How does a binder grip a surface that mixes acidic and basic side chains, greasy patches and exposed backbone? That is the problem posed by this site on the transcriptional regulatory protein YycF from Paracoccus, where helices, loops and a strand meet. Nothing here has been tested at the bench: every structure and every effect on binding is a model's prediction.

Target sequence, possibly a single domain: MLDILMIEDEPNIAEAVRFILSREGWQVALHGDGLGGIEAIRGAKPRLVILDVMLPHRSGTEILAELRGDHDPSLAATPVLMLTARGQAGLEMPQADAVLAKPFANNDLRAMVRRMLV

Starting nanobody: QVQLQESGGGTVQPGGSLKLSCSAAPELISRVKMMGWFRQAPGQEREFVAGIRLSRGATYYADSVKGRFTISRDNAMNAVYLQMNSVKAEDTAVYYCAAMRYLQPYFGAEYFDYWGQGTQVTVSS

Here is the predicted structure of the unmutated complex.
């Protein structure tokens, strides 16, 4: 079973996050585009989604809304950590379980994911 | 409008028990991920006491209360409780109900978005 699916179009960020979280023993998969994001979530059924707000073709907030509207209640309830860009302070995302602003400390990322997977 | 309201505070003897309640407005419950309790003794900062994650029921305790206090919730009543057993003089404080909108890696007071007005607990012989 996949622990984490990260949807992030910046490859350096995605690989850094995968490296950090994989060292904790979690299985991490990457999806590099807003296009196909909800299909990737449905297919992988991860325990946690890490979802960037700013994605090409389909925003992270649109993917989140589509996920929450899924007919499968367990999938719709999948924990979501949203990644926000610098300067997006105060943006309300009521459907997200957690929000983490970039740039973030490695320790804060690890602690947040550990909190959300328990 | 009152979004979080504590009740159940009072005076209790050392070694005794007391149960605090926090009722939450339904609109608030739909917007928050965790509820918990803080306390503040005179001249001190608010300190985390206990928390409960609303979606999964995971509970968290400060070391100073672990084994003596129990946090629980009643989904039907939109209420969270703090059962305080084996109370000590150092438990004397104003107890605050609090809620956080988003899950956070840490339980500092700065991460809680909503606060009740507080209820006094006094442990005295």
């Amino acid at each position: 079973m996949l622990d984490i699916l990260m949807i992030e179009d910046e490859p350096n960020i995605a690989e850094a996050v995968r490296f950090i979280l994989s060292r904790e023993g979690w299985q991490v998969a990457l999806h590099g585009d807003g296009l196909g994001g909800i299909e990737a979530i449905r297919g992988a059924k991860p325990r946690l989604v890490i979802l960037d707000v700013m994605l090409p073709h389909r925003s992270g907030t649109e993917i989140l809304a589509e996920l929450r509207g899924d007919h499968d209640p367990s999938l719709a309830a999948t924990p979501v950590l949203m990644l926000t860009a610098r300067g997006q302070a105060g943006l309300e995302m009521p459907q997200a379980d957690a929000v983490l602003a970039k740039p973030f400390a490695n320790n804060d990322l690890r602690a947040m994911v550990r909190r959300m997977l328990v | 409008q009152v979004q979080l309201q504590e009740s159940g505070g009072g005076t209790v003897q050392p070694g005794g028990s007391l149960k605090l309640s926090c009722s939450a407005a339904p609109e608030l419950i739909s917007r928050v991920k965790m509820m918990g309790w803080f306390r503040q003794a005179p001249g001190q900062e608010r300190e985390f006491v206990a928390g409960i994650r609303l979606s999964r029921g995971a509970t968290y305790y400060a070391d100073s209360v672990k084994g003596r206090f129990t946090i629980s919730r009643d989904n039907a009543m939109n209420a969270v409780y703090l059962q305080m057993n084996s109370v000590k003089a150092e438990d004397t404080a104003v107890y605050y109900c609090a809620a956080m909108r988003y899950l956070q890696p840490y339980f500092g007071a700065e991460y809680f978005d909503y606060w009740g007005q507080g209820t006094q607990v006094t442990v005295s012989s």

Numbering runs sequentially along each chain, not by an antibody scheme. Every swap is in the binder, and each variant is built on and compared with the template, the best design so far.

## Position 56

Q: What does p.Arg56Ile do in CDR2?

A: The variant ranks far lower. Arg56 hydrogen-bonds to the backbone of the target's Val118, which isoleucine's hydrocarbon side chain cannot do. That loss may be the cause, but the model finds no reliable placement for the variant.

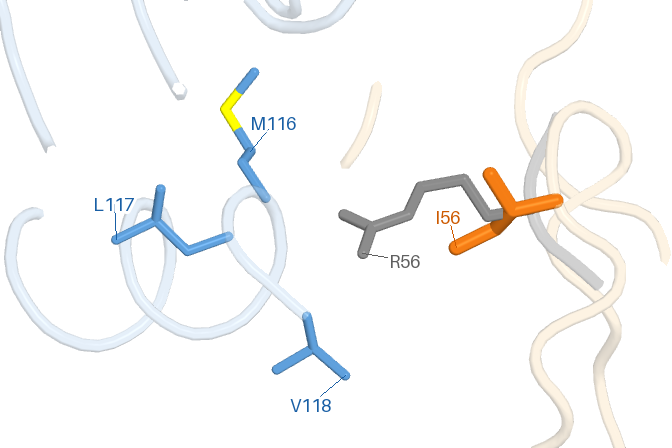
p.Arg56Ile overlaid on the template's pose near target Met116, Leu117 and Val118, with the old side chain gray, the new one orange and the target's residues blue. Throughout, dashed lines are the polar contacts of just the one model drawn; some don't hold up in repeat predictions, and the text doesn't count them.

## Positions 105 and 106

Q: How does CDR3 take p.Pro105Ala/p.Tyr106Trp?

A: The modelled interface deteriorates sharply, leaving no dependable pose. In the template, Pro105 rests on the target's helical Ala111 and Met112, while Tyr106 hydrogen-bonds to Asp108. Alanine loosens the backbone and tryptophan lacks the hydroxyl, so either could be responsible.

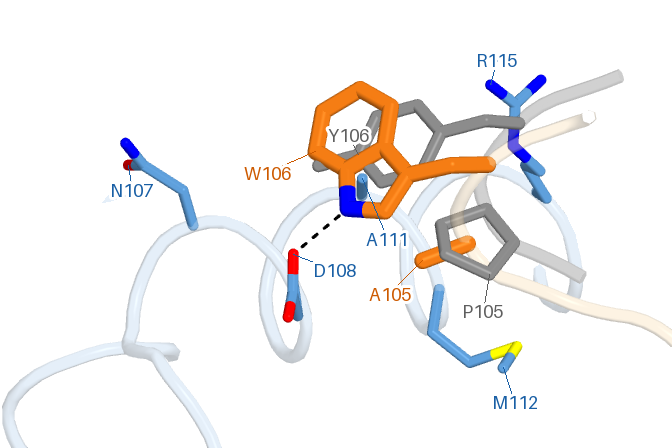
p.Pro105Ala/p.Tyr106Trp beside target Asp108, Ala111 and Met112.

## Positions 101 and 105

Q: What follows from p.Arg101Thr/p.Pro105Leu, both in CDR3?

A: This variant is far less likely to bind, by the model, and its position is uncertain. Threonine cannot reproduce Arg101's salt bridge to the target's Glu92, and leucine replaces the rigid proline ring against the helix. Their effects cannot be separated.

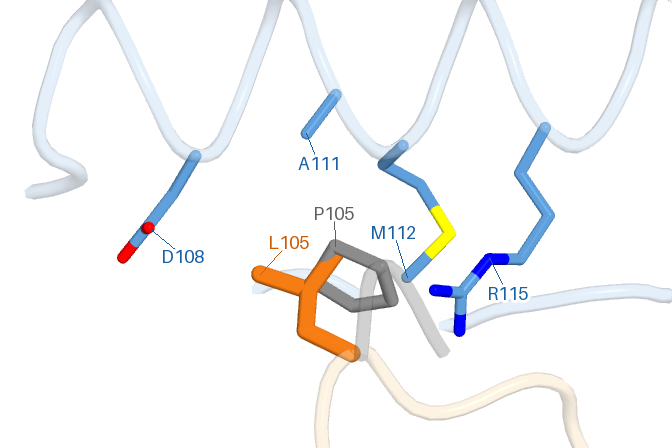
p.Pro105Leu beside target Ala111, Met112 and Arg115.

## Positions 101 and 107

Q: Where does the CDR3 pair p.Arg101Lys/p.Phe107Leu land?

A: It comes out far ahead in the prediction and becomes the template. Lys101 keeps the salt bridge to the target's Glu92, and Leu107 lies against Arg115 as phenylalanine did. The binder's Tyr102 even loses its packing on Met93. These contacts do not explain the gain, and neither swap can claim it alone.

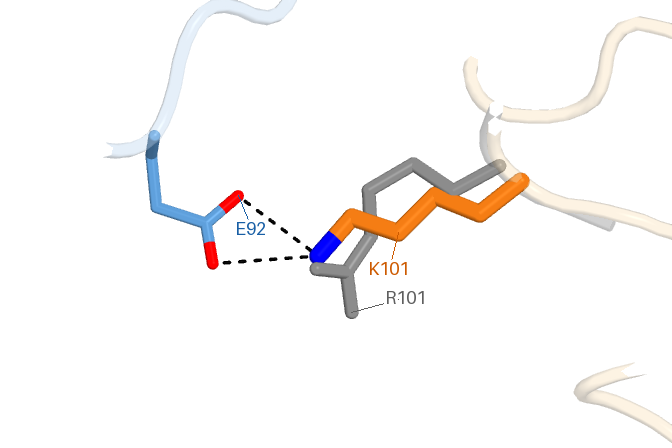
p.Arg101Lys beside target Glu92.

## Positions 33 and 103

Q: What happens with p.Lys33Asn/p.Leu103Ile, in CDR1 and CDR3?

A: The pair ranks much lower. Asn33 still touches the target's Asp97, but without lysine's complementary charge. Ile103 keeps the backbone hydrogen bond to Asp97 and the contact with Met116, adding packing on Asp97 and Arg115, while the binder's Arg53 stops packing on Met116. Extra contacts need not mean a better design.

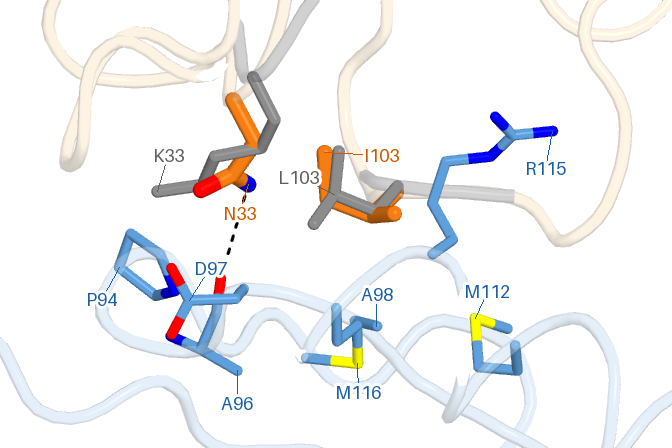
p.Lys33Asn/p.Leu103Ile near target Asp97, Arg115 and Met116.

## Positions 29 and 107

Q: How does p.Ile29Val/p.Leu107Phe, in CDR1 and CDR3, compare?

A: It comes out behind in the prediction. Position 29 makes no lasting target contact with either residue, and Phe107 meets the target's Arg115 just as leucine does. Leucine may fit better there, although an indirect effect of Val29 remains possible.

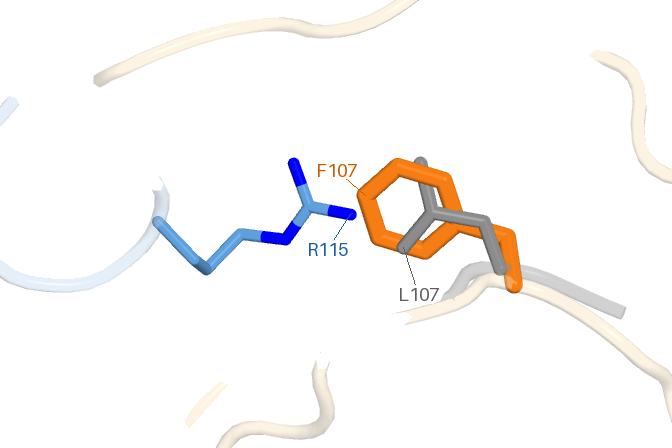
p.Leu107Phe beside target Arg115.

## Positions 33 and 55

Q: What is the effect of p.Lys33Asn/p.Ser55Arg, in CDR1 and CDR2?

A: The ranking is essentially level, and the template stays. Asn33 hydrogen-bonds to the target's backbone at Ala96 and Asp97. Where Ser55 had no steady contact, Arg55 forms a salt bridge with Asp97, bonds to the Gln95 backbone and touches Ala77 and the like-charged Arg68. The binder's Tyr60 also gains contacts, but its Arg53, Gln104 and Tyr106 lose hydrogen bonds, which may cancel the benefit.

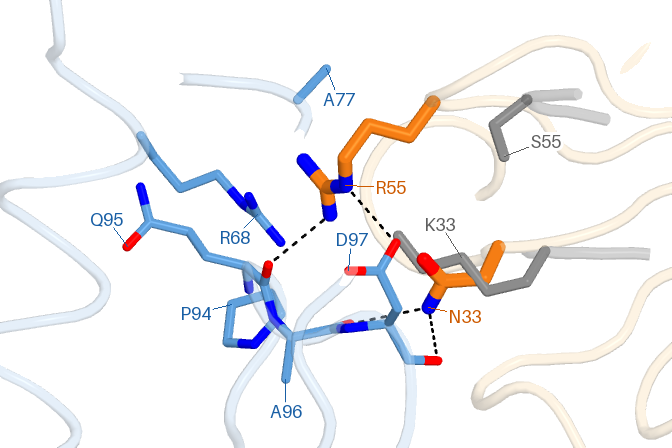
p.Lys33Asn/p.Ser55Arg near target Arg68, Gln95, Ala96 and Asp97.

## Positions 33 and 34

Q: How do the CDR1 neighbours p.Lys33Asn/p.Met34Leu fare?

A: The modelled interface deteriorates. Asn33 gains a hydrogen bond to the backbone of the target's Asp97 but removes a positive charge beside it. Met34 only grazes Arg115, and Leu34 has no persistent contact. The binder's Arg53 again loses its packing on Met116.

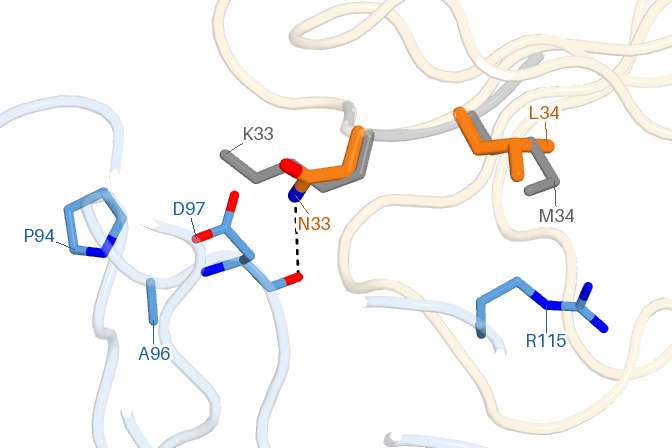
p.Lys33Asn/p.Met34Leu near target Asp97 and Arg115.

## Position 107

Q: What does p.Leu107Trp do in CDR3?

A: By the model, the variant is much less likely to bind. Tryptophan still lies against the target's Arg115, but the binder's Arg53 no longer packs on Met116. Aromatic rings often pair well with arginine, yet here the extra bulk may disturb neighbouring contacts.

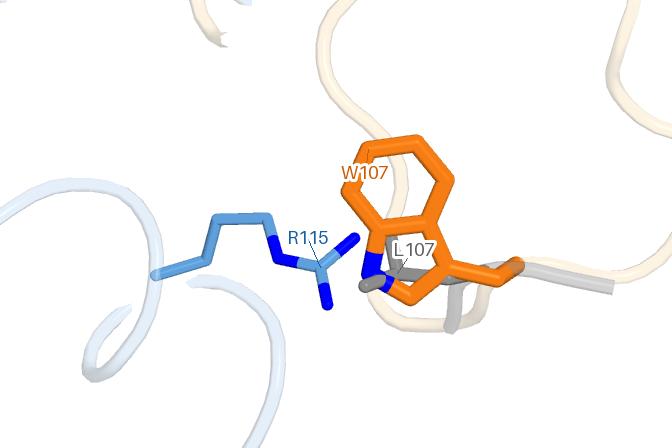
p.Leu107Trp beside target Arg115.

## Positions 33 and 107

Q: What comes of p.Lys33Asn/p.Leu107Phe, in CDR1 and CDR3?

A: It falls far behind in the prediction, with no trustworthy pose to inspect. The swaps remove the charge next to the target's Asp97 and enlarge the side chain against Arg115. Either might contribute.

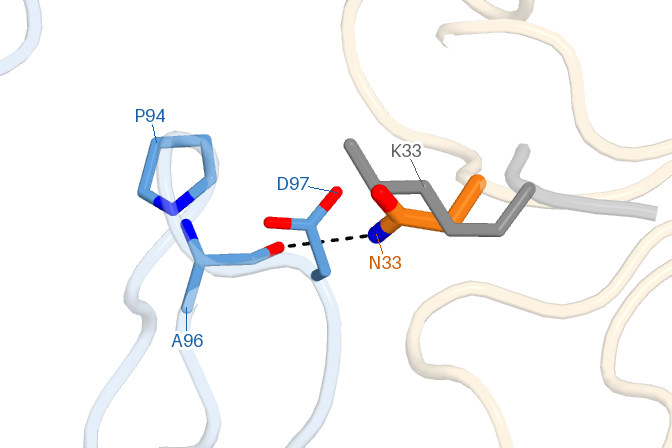
p.Lys33Asn near target Pro94, Ala96 and Asp97.

## Positions 53 and 58

Q: How does CDR2 respond to p.Arg53Tyr/p.Ala58Thr?

A: The variant ranks far lower, and the model cannot place it confidently. Arg53 hydrogen-bonds to the target's backbone at Arg115 and Met116, at the end of a helix, where exposed carbonyls typically welcome a positive donor. Tyrosine is probably a poor substitute. Ala58 merely brushes Val118, but the larger threonine could also interfere.

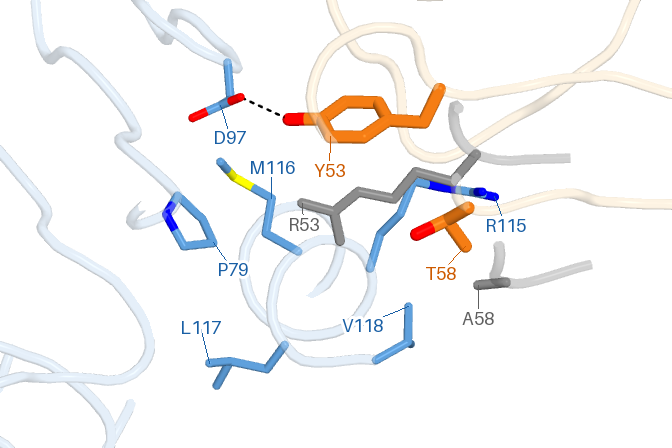
p.Arg53Tyr/p.Ala58Thr near target Arg115, Met116 and Val118.

## Position 33

Q: What does p.Lys33Asn do by itself in CDR1?

A: The modelled interface deteriorates badly. Asn33 retains contact with the target's Asp97 and adds a hydrogen bond to its backbone, but that apparently fails to repay the lost charge. Since the same swap ranks level with the template when paired with p.Ser55Arg, Arg55 seems to compensate, perhaps by supplying Asp97 with another positive partner.

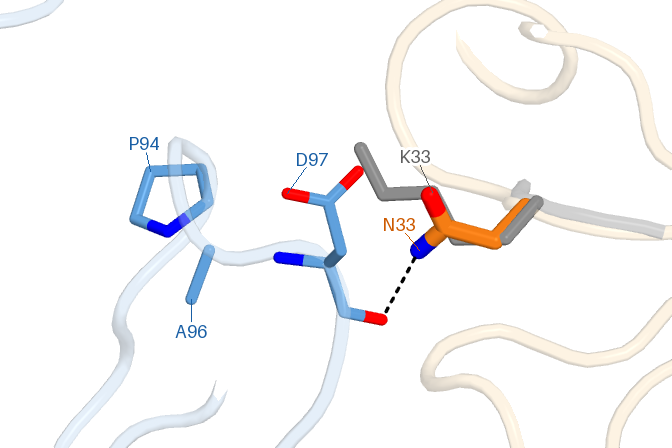
p.Lys33Asn beside target Pro94, Ala96 and Asp97.

## Positions 102 and 103

Q: Where does p.Tyr102Met/p.Leu103Val in CDR3 leave the design?

A: It ranks lower. Tyr102 hydrogen-bonds to the backbone of the target's Met93 and covers the strand residues Ala98 and Val99; methionine loses that bond and shifts toward Ala96, Asp97 and Ala98. Val103 keeps the backbone bond to Asp97 but trades Met116 for packing on Asp97 and Arg115. The salt bridge from the binder's Lys101 to Glu92 also disappears, suggesting that the loop sits differently.

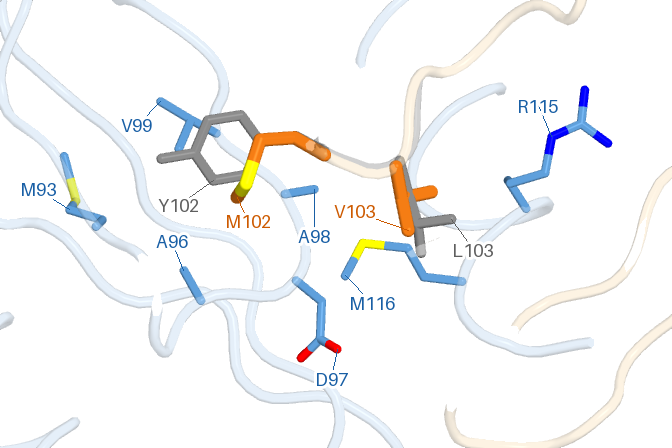
p.Tyr102Met/p.Leu103Val near target Met93, Asp97, Ala98, Val99 and Met116.

## Positions 53 and 102

Q: What results from p.Arg53Lys/p.Tyr102Ser, in CDR2 and CDR3?

A: Binding is far less likely, by the model, and no convincing pose emerges. Lysine keeps the charge but lacks the broad guanidinium group that can span the target's Arg115 and Met116 backbone. Serine is too small to cover Ala98 and Val99 as tyrosine does. Both are plausible causes.

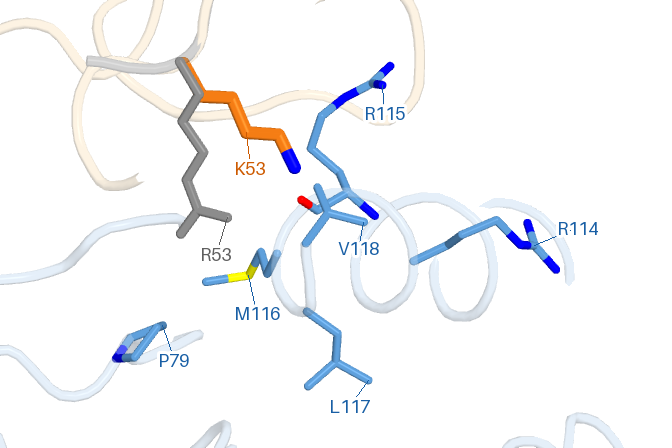
p.Arg53Lys overlaid on the template's pose near target Arg115, Met116 and Val118.

## Positions 55 and 100

Q: How does p.Ser55Arg/p.Met100Glu, in CDR2 and CDR3, perform?

A: The modelled interface improves, and this becomes the template. Neither original residue has a steady target contact. Now Arg55 forms a salt bridge with the target's Asp97 and rests on Ala77, while Glu100 forms another with Arg115. The binder's Tyr60 gains a hydrogen bond to the Arg115 backbone, though Pro105 loses its bond to that residue. Together, the new charge pairs seem to outweigh Arg55's closeness to the target's Arg68.

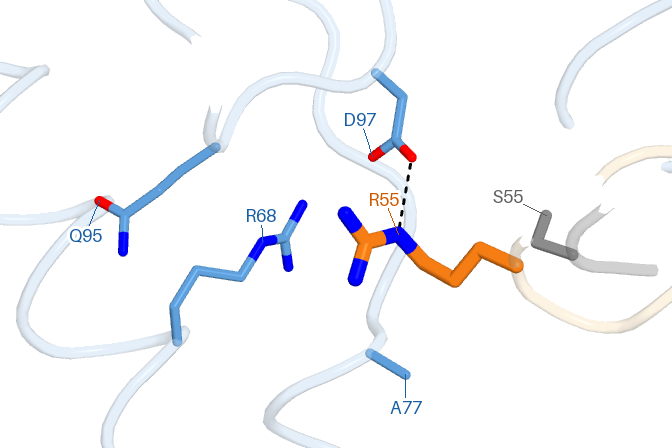
p.Ser55Arg near target Arg68, Ala77 and Asp97.

## Positions 60 and 103

Q: What happens with p.Tyr60Phe/p.Leu103Pro, in CDR2 and CDR3?

A: The variant comes out far behind in the prediction, without a reliable pose. Phenylalanine lacks the hydroxyl that lets Tyr60 reach the backbone of the target's Arg115. Proline has no backbone NH and restricts the chain, so it may break Leu103's backbone pairing with Asp97.

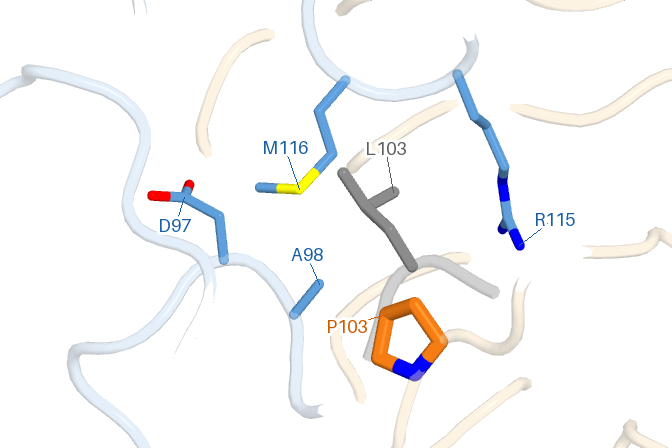
p.Leu103Pro near target Asp97, Arg115 and Met116.

## Position 33 with Arg55 and Glu100 present

Q: What does p.Lys33Asn do on this template?

A: It ranks higher and is carried forward. Lys33 hydrogen-bonds to the backbone of the target's Pro94; Asn33 bonds instead to that of Ala96 and Asp97. The binder's Arg55 gains a bond to the Gln95 backbone and packs on Arg68, although Tyr106 loses a bond to the Asn107 backbone. With Arg55 already pairing with Asp97, lysine's charge is presumably dispensable, so a previously costly swap now helps.

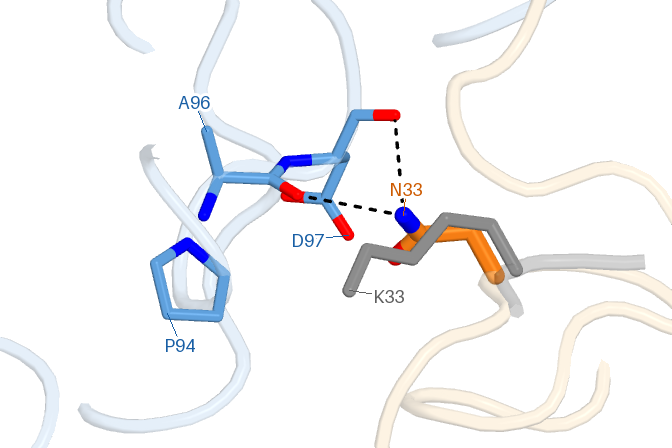
p.Lys33Asn next to target Pro94, Ala96 and Asp97.

## Position 33 and side-chain polarity

Q: How does p.Asn33Leu in CDR1 compare?

A: It is far less likely to bind, by the model, which settles on no clear pose. Leucine is similar in size to asparagine but cannot make its side-chain hydrogen bonds to the target's Ala96 and Asp97 backbone. That suggests this spot needs polarity.

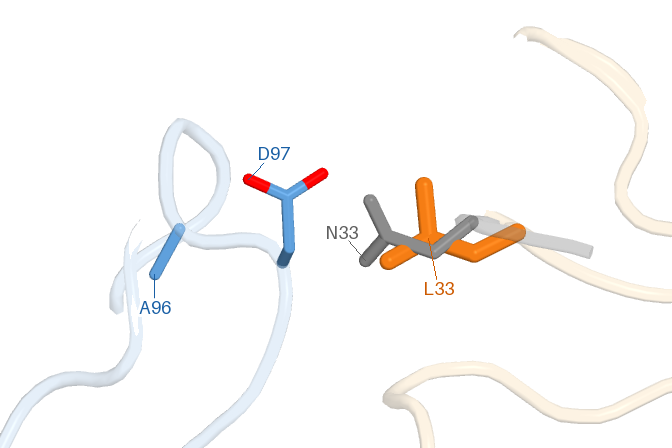
p.Asn33Leu beside target Ala96 and Asp97.

## What the target wants

The best design carries p.Lys33Asn/p.Ser55Arg/p.Met100Glu/p.Arg101Lys/p.Phe107Leu. It ranks far higher than the start, with a confidently predicted interface.

Its sequence: QVQLQESGGGTVQPGGSLKLSCSAAPELISRVNMMGWFRQAPGQEREFVAGIRLRRGATYYADSVKGRFTISRDNAMNAVYLQMNSVKAEDTAVYYCAAEKYLQPYLGAEYFDYWGQGTQVTVSS

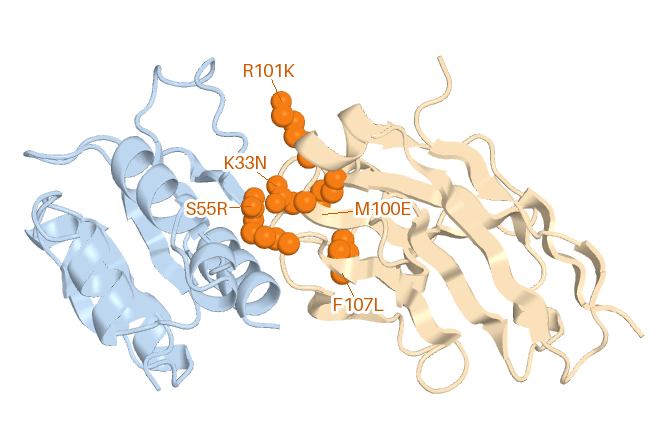
The final complex, with the target pale blue, the binder pale orange and the side chains changed from the start as orange spheres.

The predictions favor complementary charges at three places: binder Arg55 against target Asp97, Glu100 against Arg115, and Lys101 against Glu92. Position 33 should be polar, with asparagine preferred once Arg55 and Glu100 are present and lysine preferred without them.

They also favor keeping the CDR3 core. Tyr102 covers the target's Met93, Ala98 and Val99, Leu103 pairs with the Asp97 backbone, and Pro105 and Tyr106 rest on the helix around Ala111. The backbone of Gln104 and the side chains of Tyr60 and Leu107 meet Arg115. In CDR2, Arg56 now reaches the target's Ser74 backbone, Ala77 and Pro79. Arg53 looks worth keeping, although it is not among the final design's main contacts.

The modelled results argue against hydrophobic replacements at 33 and 56 and against tryptophan at 107. Phenylalanine at 107 and replacements at 53, 60, 102, 103, 105 and 106 also look unfavorable, but less certainly, because each was tested only alongside another swap.